# Fitting a nanobody to a UPF0734 protein

The target is UPF0734 protein DDB_G0273871/DDB_G0273177: MDSCDYKSYAQALDLVNDKELIEEYKKYHKNVWKEVNEALCSIGIKKMKIFLLGTHLFMYYEARADFDPKIDFQKYTELTPKANEWDNLMRKFQQKISDIPENQLGEWWSPMDLVYDLDWFKQQQ

Its binding site combines a helical face, nearby strands and a loop bearing neighbouring tryptophans.

The starting binder is a nanobody: QLQLVESGGGLVQAGGSMRLSCAASRNVKIPEYGWHRQAPGKQRELVAKIKDGDTYYADSVKGRFTISRDNTKNTVYLQMNSLKVEDTAVYYCAAIYGLLGLLYWGQGTQVTVSS

A model of the two together, with the target as the first chain:
């Protein structure tokens, strides 16, 4: 594993409040399609974890230092038809977070602000 | 990369009509489109959006503007009727696309409504 500085990201999304759809979402993520996994790795994702509390998803990922979500996730979508198929399948289970006003177009996986990093302290040492 | 190219803008007299088009550069499913506008000295505002058959319109354009899409051409339209001088702005196409459903913008097209 190459030793490079990585950037970390956090994004939020909700699941539709339907018990059967929630369980089906979990099942899909226990065995994600190989083509999707390979495409995520190839664009520079080093770690990706999705957590669920109730209907609220939290995604944390780390990627190479020059990663740009707007550019690199487009590259992901272009690598295989399976990426687009996966994206469309996932929309069955997902919904935008309730904080997005009706008068906004609104992104799905909403970026979260980084409000604390212990490394801020360590860098001062 | 996804590119959004607007066309159809220009000069029109008040009371007239104009249709804007926005073509996506890729043959992929685009879940959502929106039209925004920005008048000089003002912030960009959402004018209309469409997701499947569901539409939203800003109060200032309801009944006058219609958003529609042609999935076979990956194109979204904004039909603008009964135009007012207040509708003068740069109009931007926007799309939600990809795994994370991120927001992408076109370059904009000028609409000028003269009295």
């Amino acid at each position: 594993m190459d030793s490079c500085d990585y950037k970390s990201y956090a994004q939020a999304l909700d699941l539709v409040n339907d018990k059967e759809l929630i369980e089906e979402y979990k099942k899909y993520h226990k065995n994600v399609w190989k083509e999707v996994n390979e495409a995520l790795c190839s664009i520079g994702i080093k770690k990706m974890k999705i957590f669920l509390l109730g209907t609220h998803l939290f995604m944390y990922y780390e990627a190479r230092a020059d990663f740009d979500p707007k550019i690199d996730f487009q590259k992901y979508t272009e690598l295989t038809p399976k990426a687009n198929e996966w994206d469309n399948l996932m929309r069955k289970f997902q919904q935008k977070i309730s904080d997005i006003p009706e008068n906004q177009l609104g992104e799905w996986w909403s970026p979260m602000d980084l409000v604390y990093d212990l490394d801020w302290f360590k860098q001062q040492q | 990369q996804l590119q959004l190219v607007e066309s159809g803008g220009g000069l029109v007299q008040a009371g007239g009509s104009m249709r804007l088009s926005c073509a996506a550069s890729r043959n992929v499913k685009i879940p959502e489109y929106g039209w925004h506008r920005q008048a000089p000295g003002k912030q960009r505002e959402l004018v209309a959006k469409i997701k499947d058959g569901d539409t939203y319109y800003a109060d200032s354009v309801k009944g006058r503007f219609t958003i529609s899409r042609d999935n076979t051409k990956n194109t979204v339209y904004l039909q603008m009727n009964s135009l007012k001088v207040e509708d003068t702005a740069v109009y931007y196409c926007a799309a939600i696309y990809g795994l994370l459903g991120l927001l992408y913008w076109g370059q904009g097209t000028q609409v000028t409504v003269s009295s």

Numbering is sequential along each chain, without an antibody scheme. All structures and outcomes are computed, not measured: each verdict reflects how a modelled interface is judged. Each candidate mutates the incumbent, the best design so far, and its mutations carry forward only if it takes over.

## 1. P31I/L102Q

Binder P31, in CDR1, touches target R91, while L102, in CDR3, meets target P69, K70 and E107. Is this binder improved by P31I/L102Q?

It appears not; predicted binding hardly changes. I31 adds contact with target W108. Q102 hydrogen-bonds to the P69 backbone but leaves E107, so gains and losses may cancel.

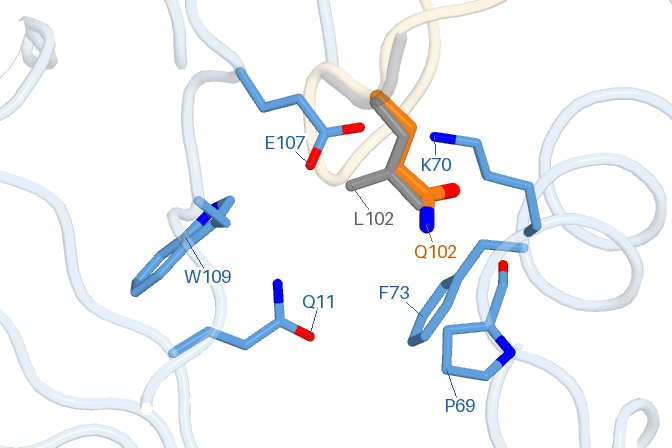
L102Q, with the old side chain gray, the new one orange and target residues, including P69, K70 and E107, blue. Throughout, dashed lines are the polar contacts of just the one model drawn; the text goes by what most predictions agree on, which may be fewer bonds.

## 2. K29Y/G101N

Binder K29, in CDR1, rests against target N88, and G101, in CDR3, shares a backbone hydrogen bond with target W108. Does K29Y/G101N bring about stronger predicted binding than the incumbent's?

No, modelled binding weakens. Y29 only grazes target N88 and R91. N101 keeps the backbone bond and adds a hydrogen bond to R91, so the contacts do not clearly explain the decline.

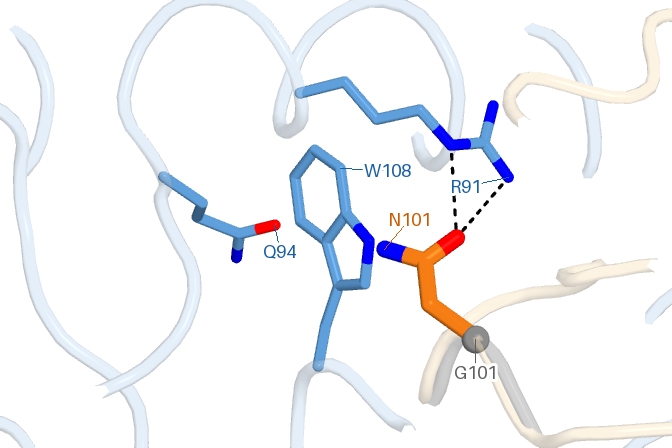
G101N beside target R91, Q94 and W108.

## 3. K49H/G98H/G101F

Binder K49, in CDR2, hydrogen-bonds to the target backbone at E102 and Q104. The CDR3 glycines G98 and G101 bond to target R91 and W108, respectively. In which direction does K49H/G98H/G101F push predicted binding?

Downward. All those bonds disappear, and H98's contacts with target T77 and D87 apparently cannot compensate.

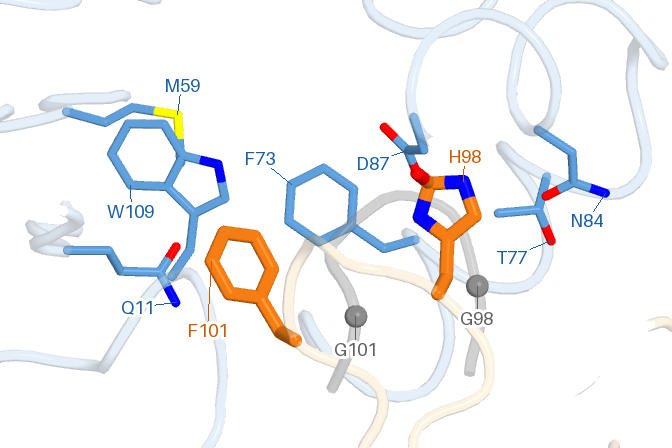
G101F and G98H near target F73, T77, D87 and W109, with the old binder overlaid on the new pose.

## 4. Y97F/G98Y/G101T

Binder Y97, in CDR3, lies against target Q74 and T77, while the glycines hold target R91 and W108. Is the binder improved by Y97F/G98Y/G101T?

It appears not; predicted binding worsens. F97 leaves Q74, Y98 meets target T77 and D87, and T101 meets target F73. The glycines' bonds vanish, as does binder L100's backbone bond to target W109, suggesting that added bulk displaces the loop.

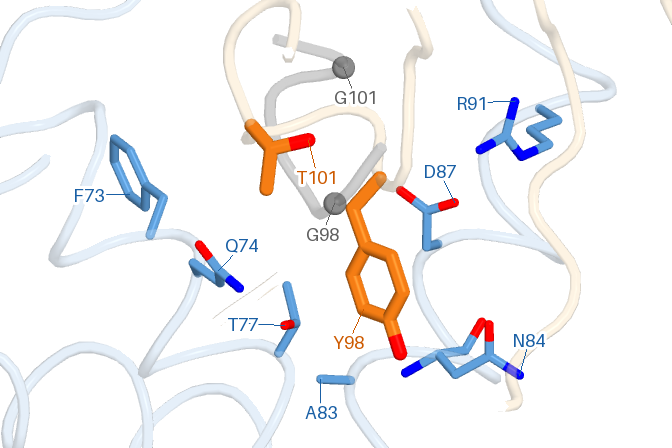
G98Y and G101T near target F73, T77, D87 and R91.

## 5. L100F

Binder L100, in CDR3, nestles among target M59, F73 and W109. Does L100F bring about stronger predicted binding?

No; it roughly matches the incumbent's. F100 keeps these neighbours and reaches target M48, but contacts elsewhere with target E78 and W108 lapse. This hydrophobic patch seems to accept either side chain.

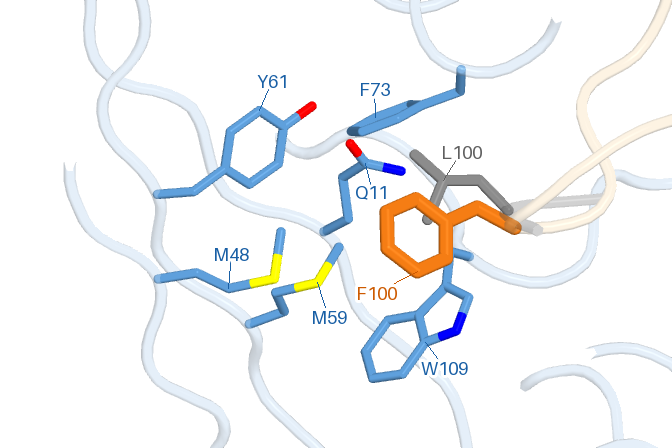
L100F among target M48, M59, F73 and W109.

## 6. L102Q

Binder L102 touches target P69, K70 and E107. In which direction does L102Q alone push predicted binding?

Nowhere; it stays about level. Glutamine hydrogen-bonds to the P69 backbone and still meets K70 and E107. These partly polar surroundings probably accommodate an amide as readily as a hydrocarbon.

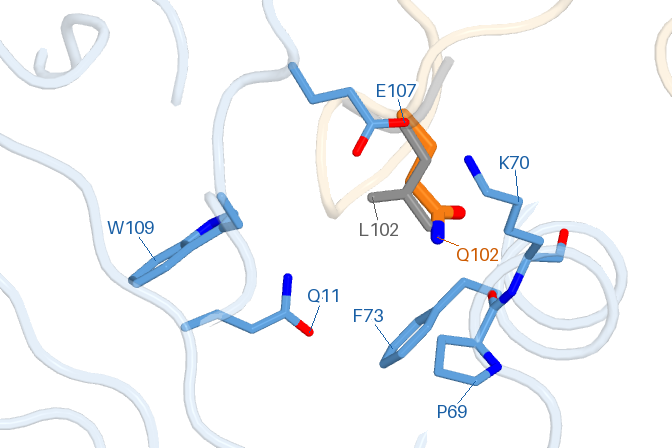
L102Q beside target P69, K70 and E107.

## 7. P31I

Binder P31 leans on target R91. Is the binder improved by P31I alone?

It appears so: predicted binding strengthens, and this candidate becomes the incumbent. I31 keeps R91 and reaches target W108, plausibly covering more nonpolar surface. The contacts do not explain why the same mutation brings no gain alongside L102Q.

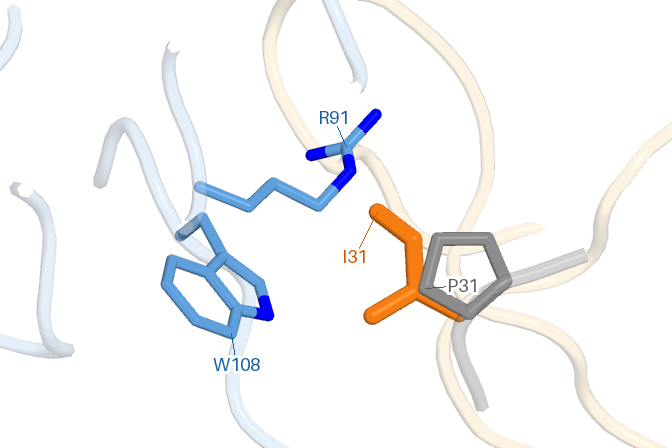
P31I beside target R91 and W108.

## 8. K51L/L102E

Binder K51, in CDR2, contacts target W108, and L102 now touches target P69 and K70. Does K51L/L102E bring about stronger predicted binding?

No; it remains comparable. L51 retains W108, while E102 only brushes target P69, F73 and E107. Close packing at binder position 102 seems dispensable.

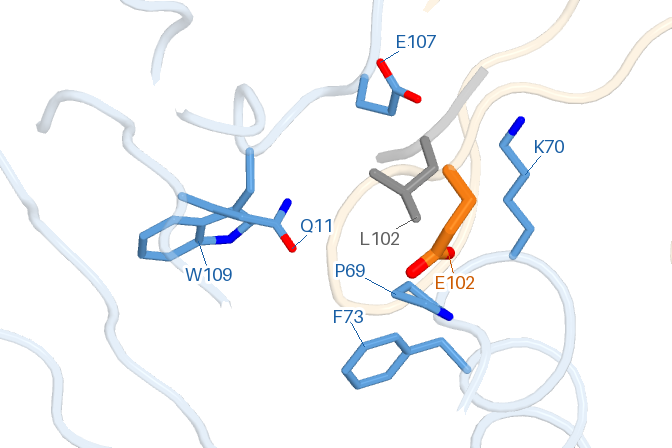
L102E near target P69, K70, F73 and E107.

## 9. K29N/Y56W/L103I

Binder K29 now skims target N88. Y56, in CDR2, covers target E102 and N103, and L103, in CDR3, touches target L105 and E107. In which direction does K29N/Y56W/L103I push predicted binding?

Upward, making this the incumbent. N29 hydrogen-bonds to target D87 and R91, and W56 keeps tyrosine's partners. I103 adds target G106 but loses a backbone bond to E107. Asparagine, both donor and acceptor, plausibly suits the oppositely charged pair, although no mutation is isolated here.

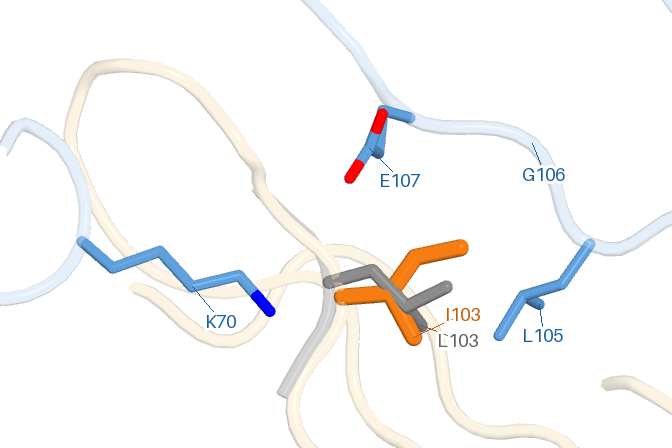
L103I beside target K70, L105, G106 and E107.

## 10. Y97F/L102Q/I103L

Binder Y97 touches target Q74, L102 sits by target P69, K70 and E107, and I103 spans target L105 to E107. Is the binder improved by Y97F/L102Q/I103L?

It appears not; computed binding worsens. F97 shifts to target T77, Q102 bonds to P69, and L103 leaves G106. Binder N29 also loses its bonds to target D87 and R91, a possible indirect cost.

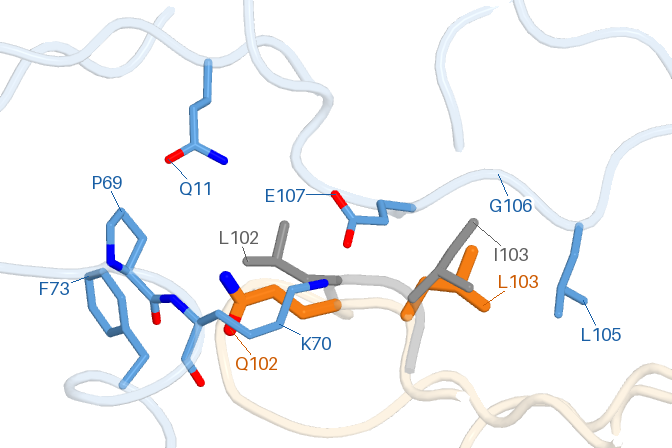
L102Q and I103L near target P69, K70, G106 and E107.

## 11. N29T/I31E/I96M

Binder N29 bonds to target D87 and R91, I31 touches target R91 and W108, and I96, in CDR3, meets target L105. Does N29T/I31E/I96M bring about stronger predicted binding?

No, it weakens sharply. E31 forms a salt bridge with R91 and M96 reaches target K96, but T29 loses asparagine's bonds. That loss, or the cost of stripping water from glutamate, may outweigh the gains.

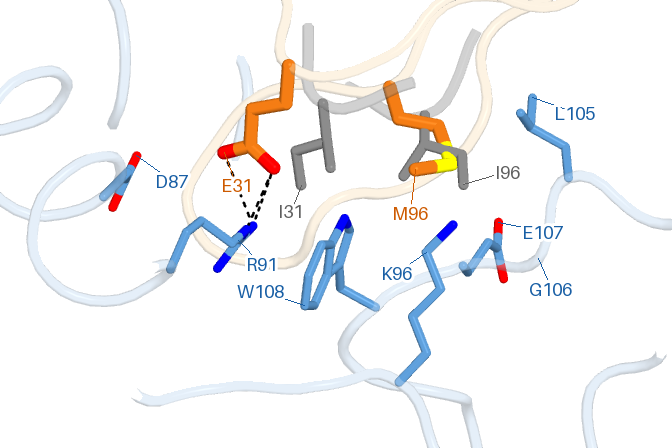
I96M and I31E near target R91, K96, L105 and W108.

## 12. G98P/Y104F

Binder G98 lightly contacts target T77, D87 and R91, while Y104, in CDR3, hydrogen-bonds to the target's K70 backbone. In which direction does G98P/Y104F push predicted binding?

Steeply downward. F104 stays against K70 but lacks the bonding hydroxyl. P98 makes little contact, and binder N29 loses its bonds to D87 and R91. Proline's rigidity may distort the loop, though either mutation could contribute.

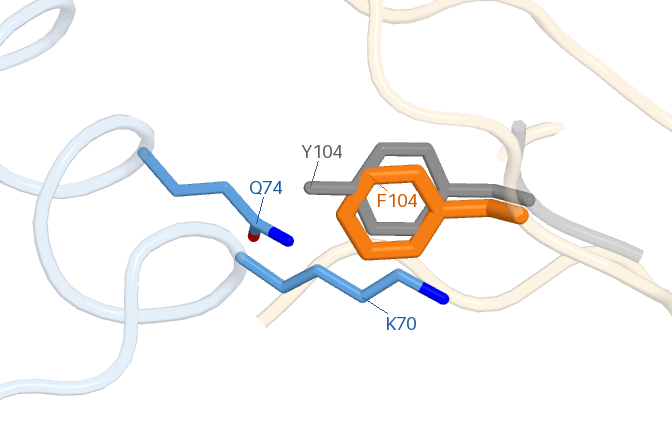
Y104F beside target K70 and Q74.

## 13. K49R/Y104W

Binder K49 bonds to the target backbone at E102 and Q104, as Y104 does at K70. Is the binder improved by K49R/Y104W?

It appears not; modelled binding declines. R49 keeps the E102 bond but drops Q104, and W104 touches K70 without bonding. Preserving charge and aromaticity probably fails to preserve hydrogen-bond geometry.

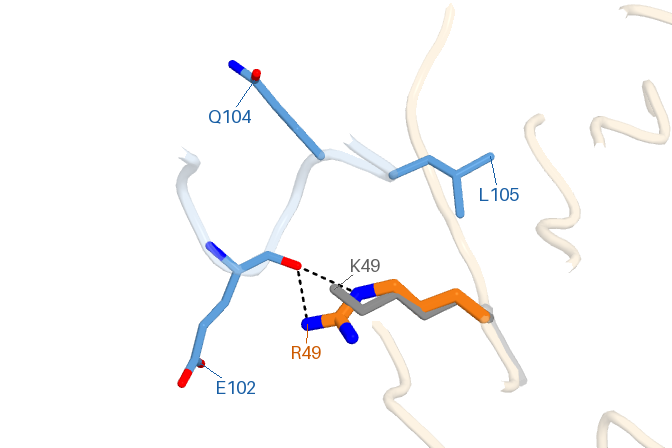
K49R beside target E102, Q104 and L105.

## 14. G98K

Binder G98 sits loosely beside target T77, D87 and R91. Does G98K bring about stronger predicted binding?

No, it weakens. K98 contacts D87 and hydrogen-bonds to target N88, but binder N29 exchanges its D87 and R91 bonds for a bond to T77. The long side chain seems to disturb a more favorable arrangement.

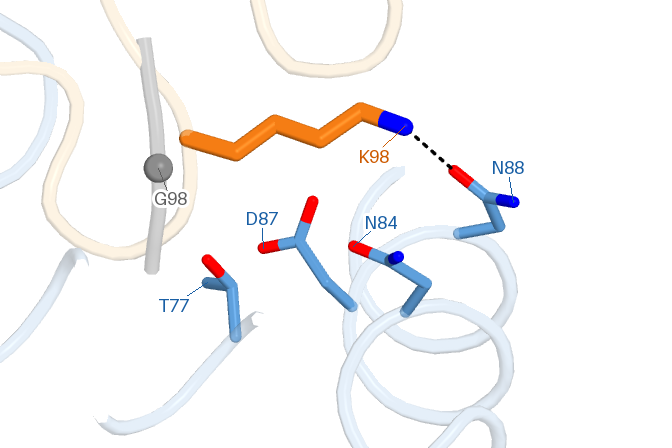
G98K near target T77, N84, D87 and N88.

## 15. G98N

Binder G98 offers no side chain to nearby target T77, D87 and R91. In which direction does G98N push predicted binding?

Downward. N98 touches target F73 and bonds to R91 through its backbone, yet binder N29 again loses its D87 and R91 bonds. Even a modest, neutral side chain apparently crowds this spot.

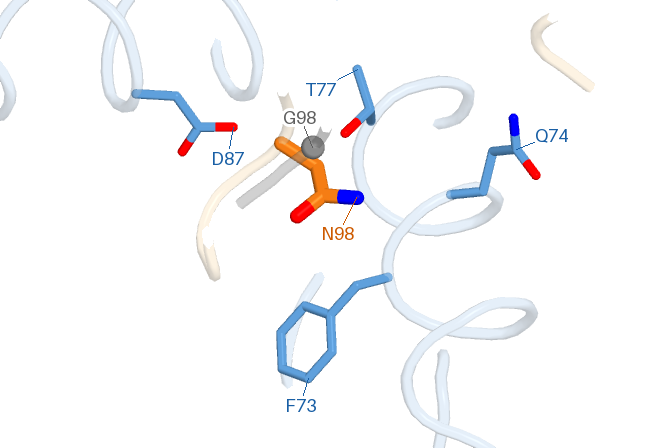
G98N near target F73, Q74, T77 and D87.

## 16. W56Y/Y97F/I103L

Binder W56 covers target E102 and N103, Y97 meets target Q74, and I103 lies along target L105 to E107. Is the binder improved by W56Y/Y97F/I103L?

It appears not; predicted binding falls. Both aromatics keep their partners, but L103 leaves target G106 while regaining a backbone bond to E107, and binder N29 loses its bond to target D87. Several small losses of fit may add up.

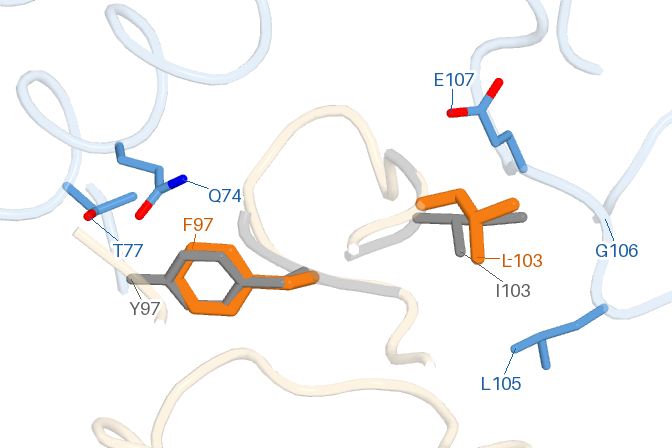
I103L and Y97F near target Q74, T77, L105, G106 and E107.

## 17. I96L/L99F

In CDR3, binder I96 touches target L105, and L99 lies against target F73, Y76 and D87. Does I96L/L99F bring about stronger predicted binding?

Yes, stronger binding is predicted, and this candidate takes over. L96 extends to target E107 and W108. F99 adds target M59 and bonds to target T77 through its backbone. Together they probably fill the hydrophobic space better, though their separate contributions are unknown.

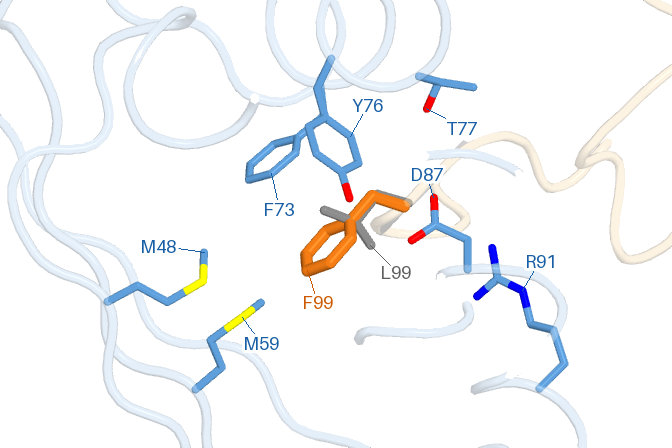
L99F among target M59, F73, Y76, T77 and D87.

## What this target wants

The best design, candidate 17, carries K29N/P31I/Y56W/I96L/L99F/L103I: QLQLVESGGGLVQAGGSMRLSCAASRNVNIIEYGWHRQAPGKQRELVAKIKDGDTWYADSVKGRFTISRDNTKNTVYLQMNSLKVEDTAVYYCAALYGFLGLIYWGQGTQVTVSS

Its interface is modelled confidently, and its predicted binding far exceeds the starting design's.

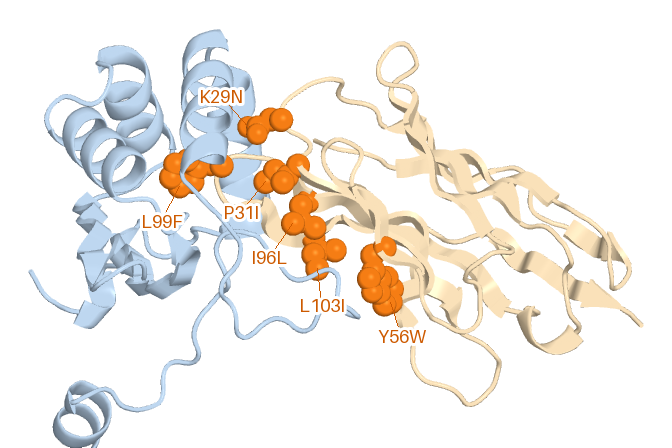
The final complex, with the target pale blue, the binder pale orange and side chains changed from the start as orange spheres.

The predictions favor a hydrophobic CDR3, with binder F99 and L100 around target F73, and binder L96 and I103 along the target loop at L105. In CDR1 they favor isoleucine at 31, against target R91 and W108, the only gain shown in isolation. Asparagine at 29, bridging target D87 and R91, and tryptophan at 56 belong to a shared gain. Binder position 100 tolerates phenylalanine, and 102 tolerates polar side chains.

The predictions also favor keeping binder G98, where even single substitutions cost. Less certainly, because they change only in combinations, they favor G101, K49 and the tyrosines at 97 and 104. What they disfavor is added bulk at the CDR3 glycines, and new contacts gained at the expense of N29's bridge or the hydrogen bonds to the target backbone.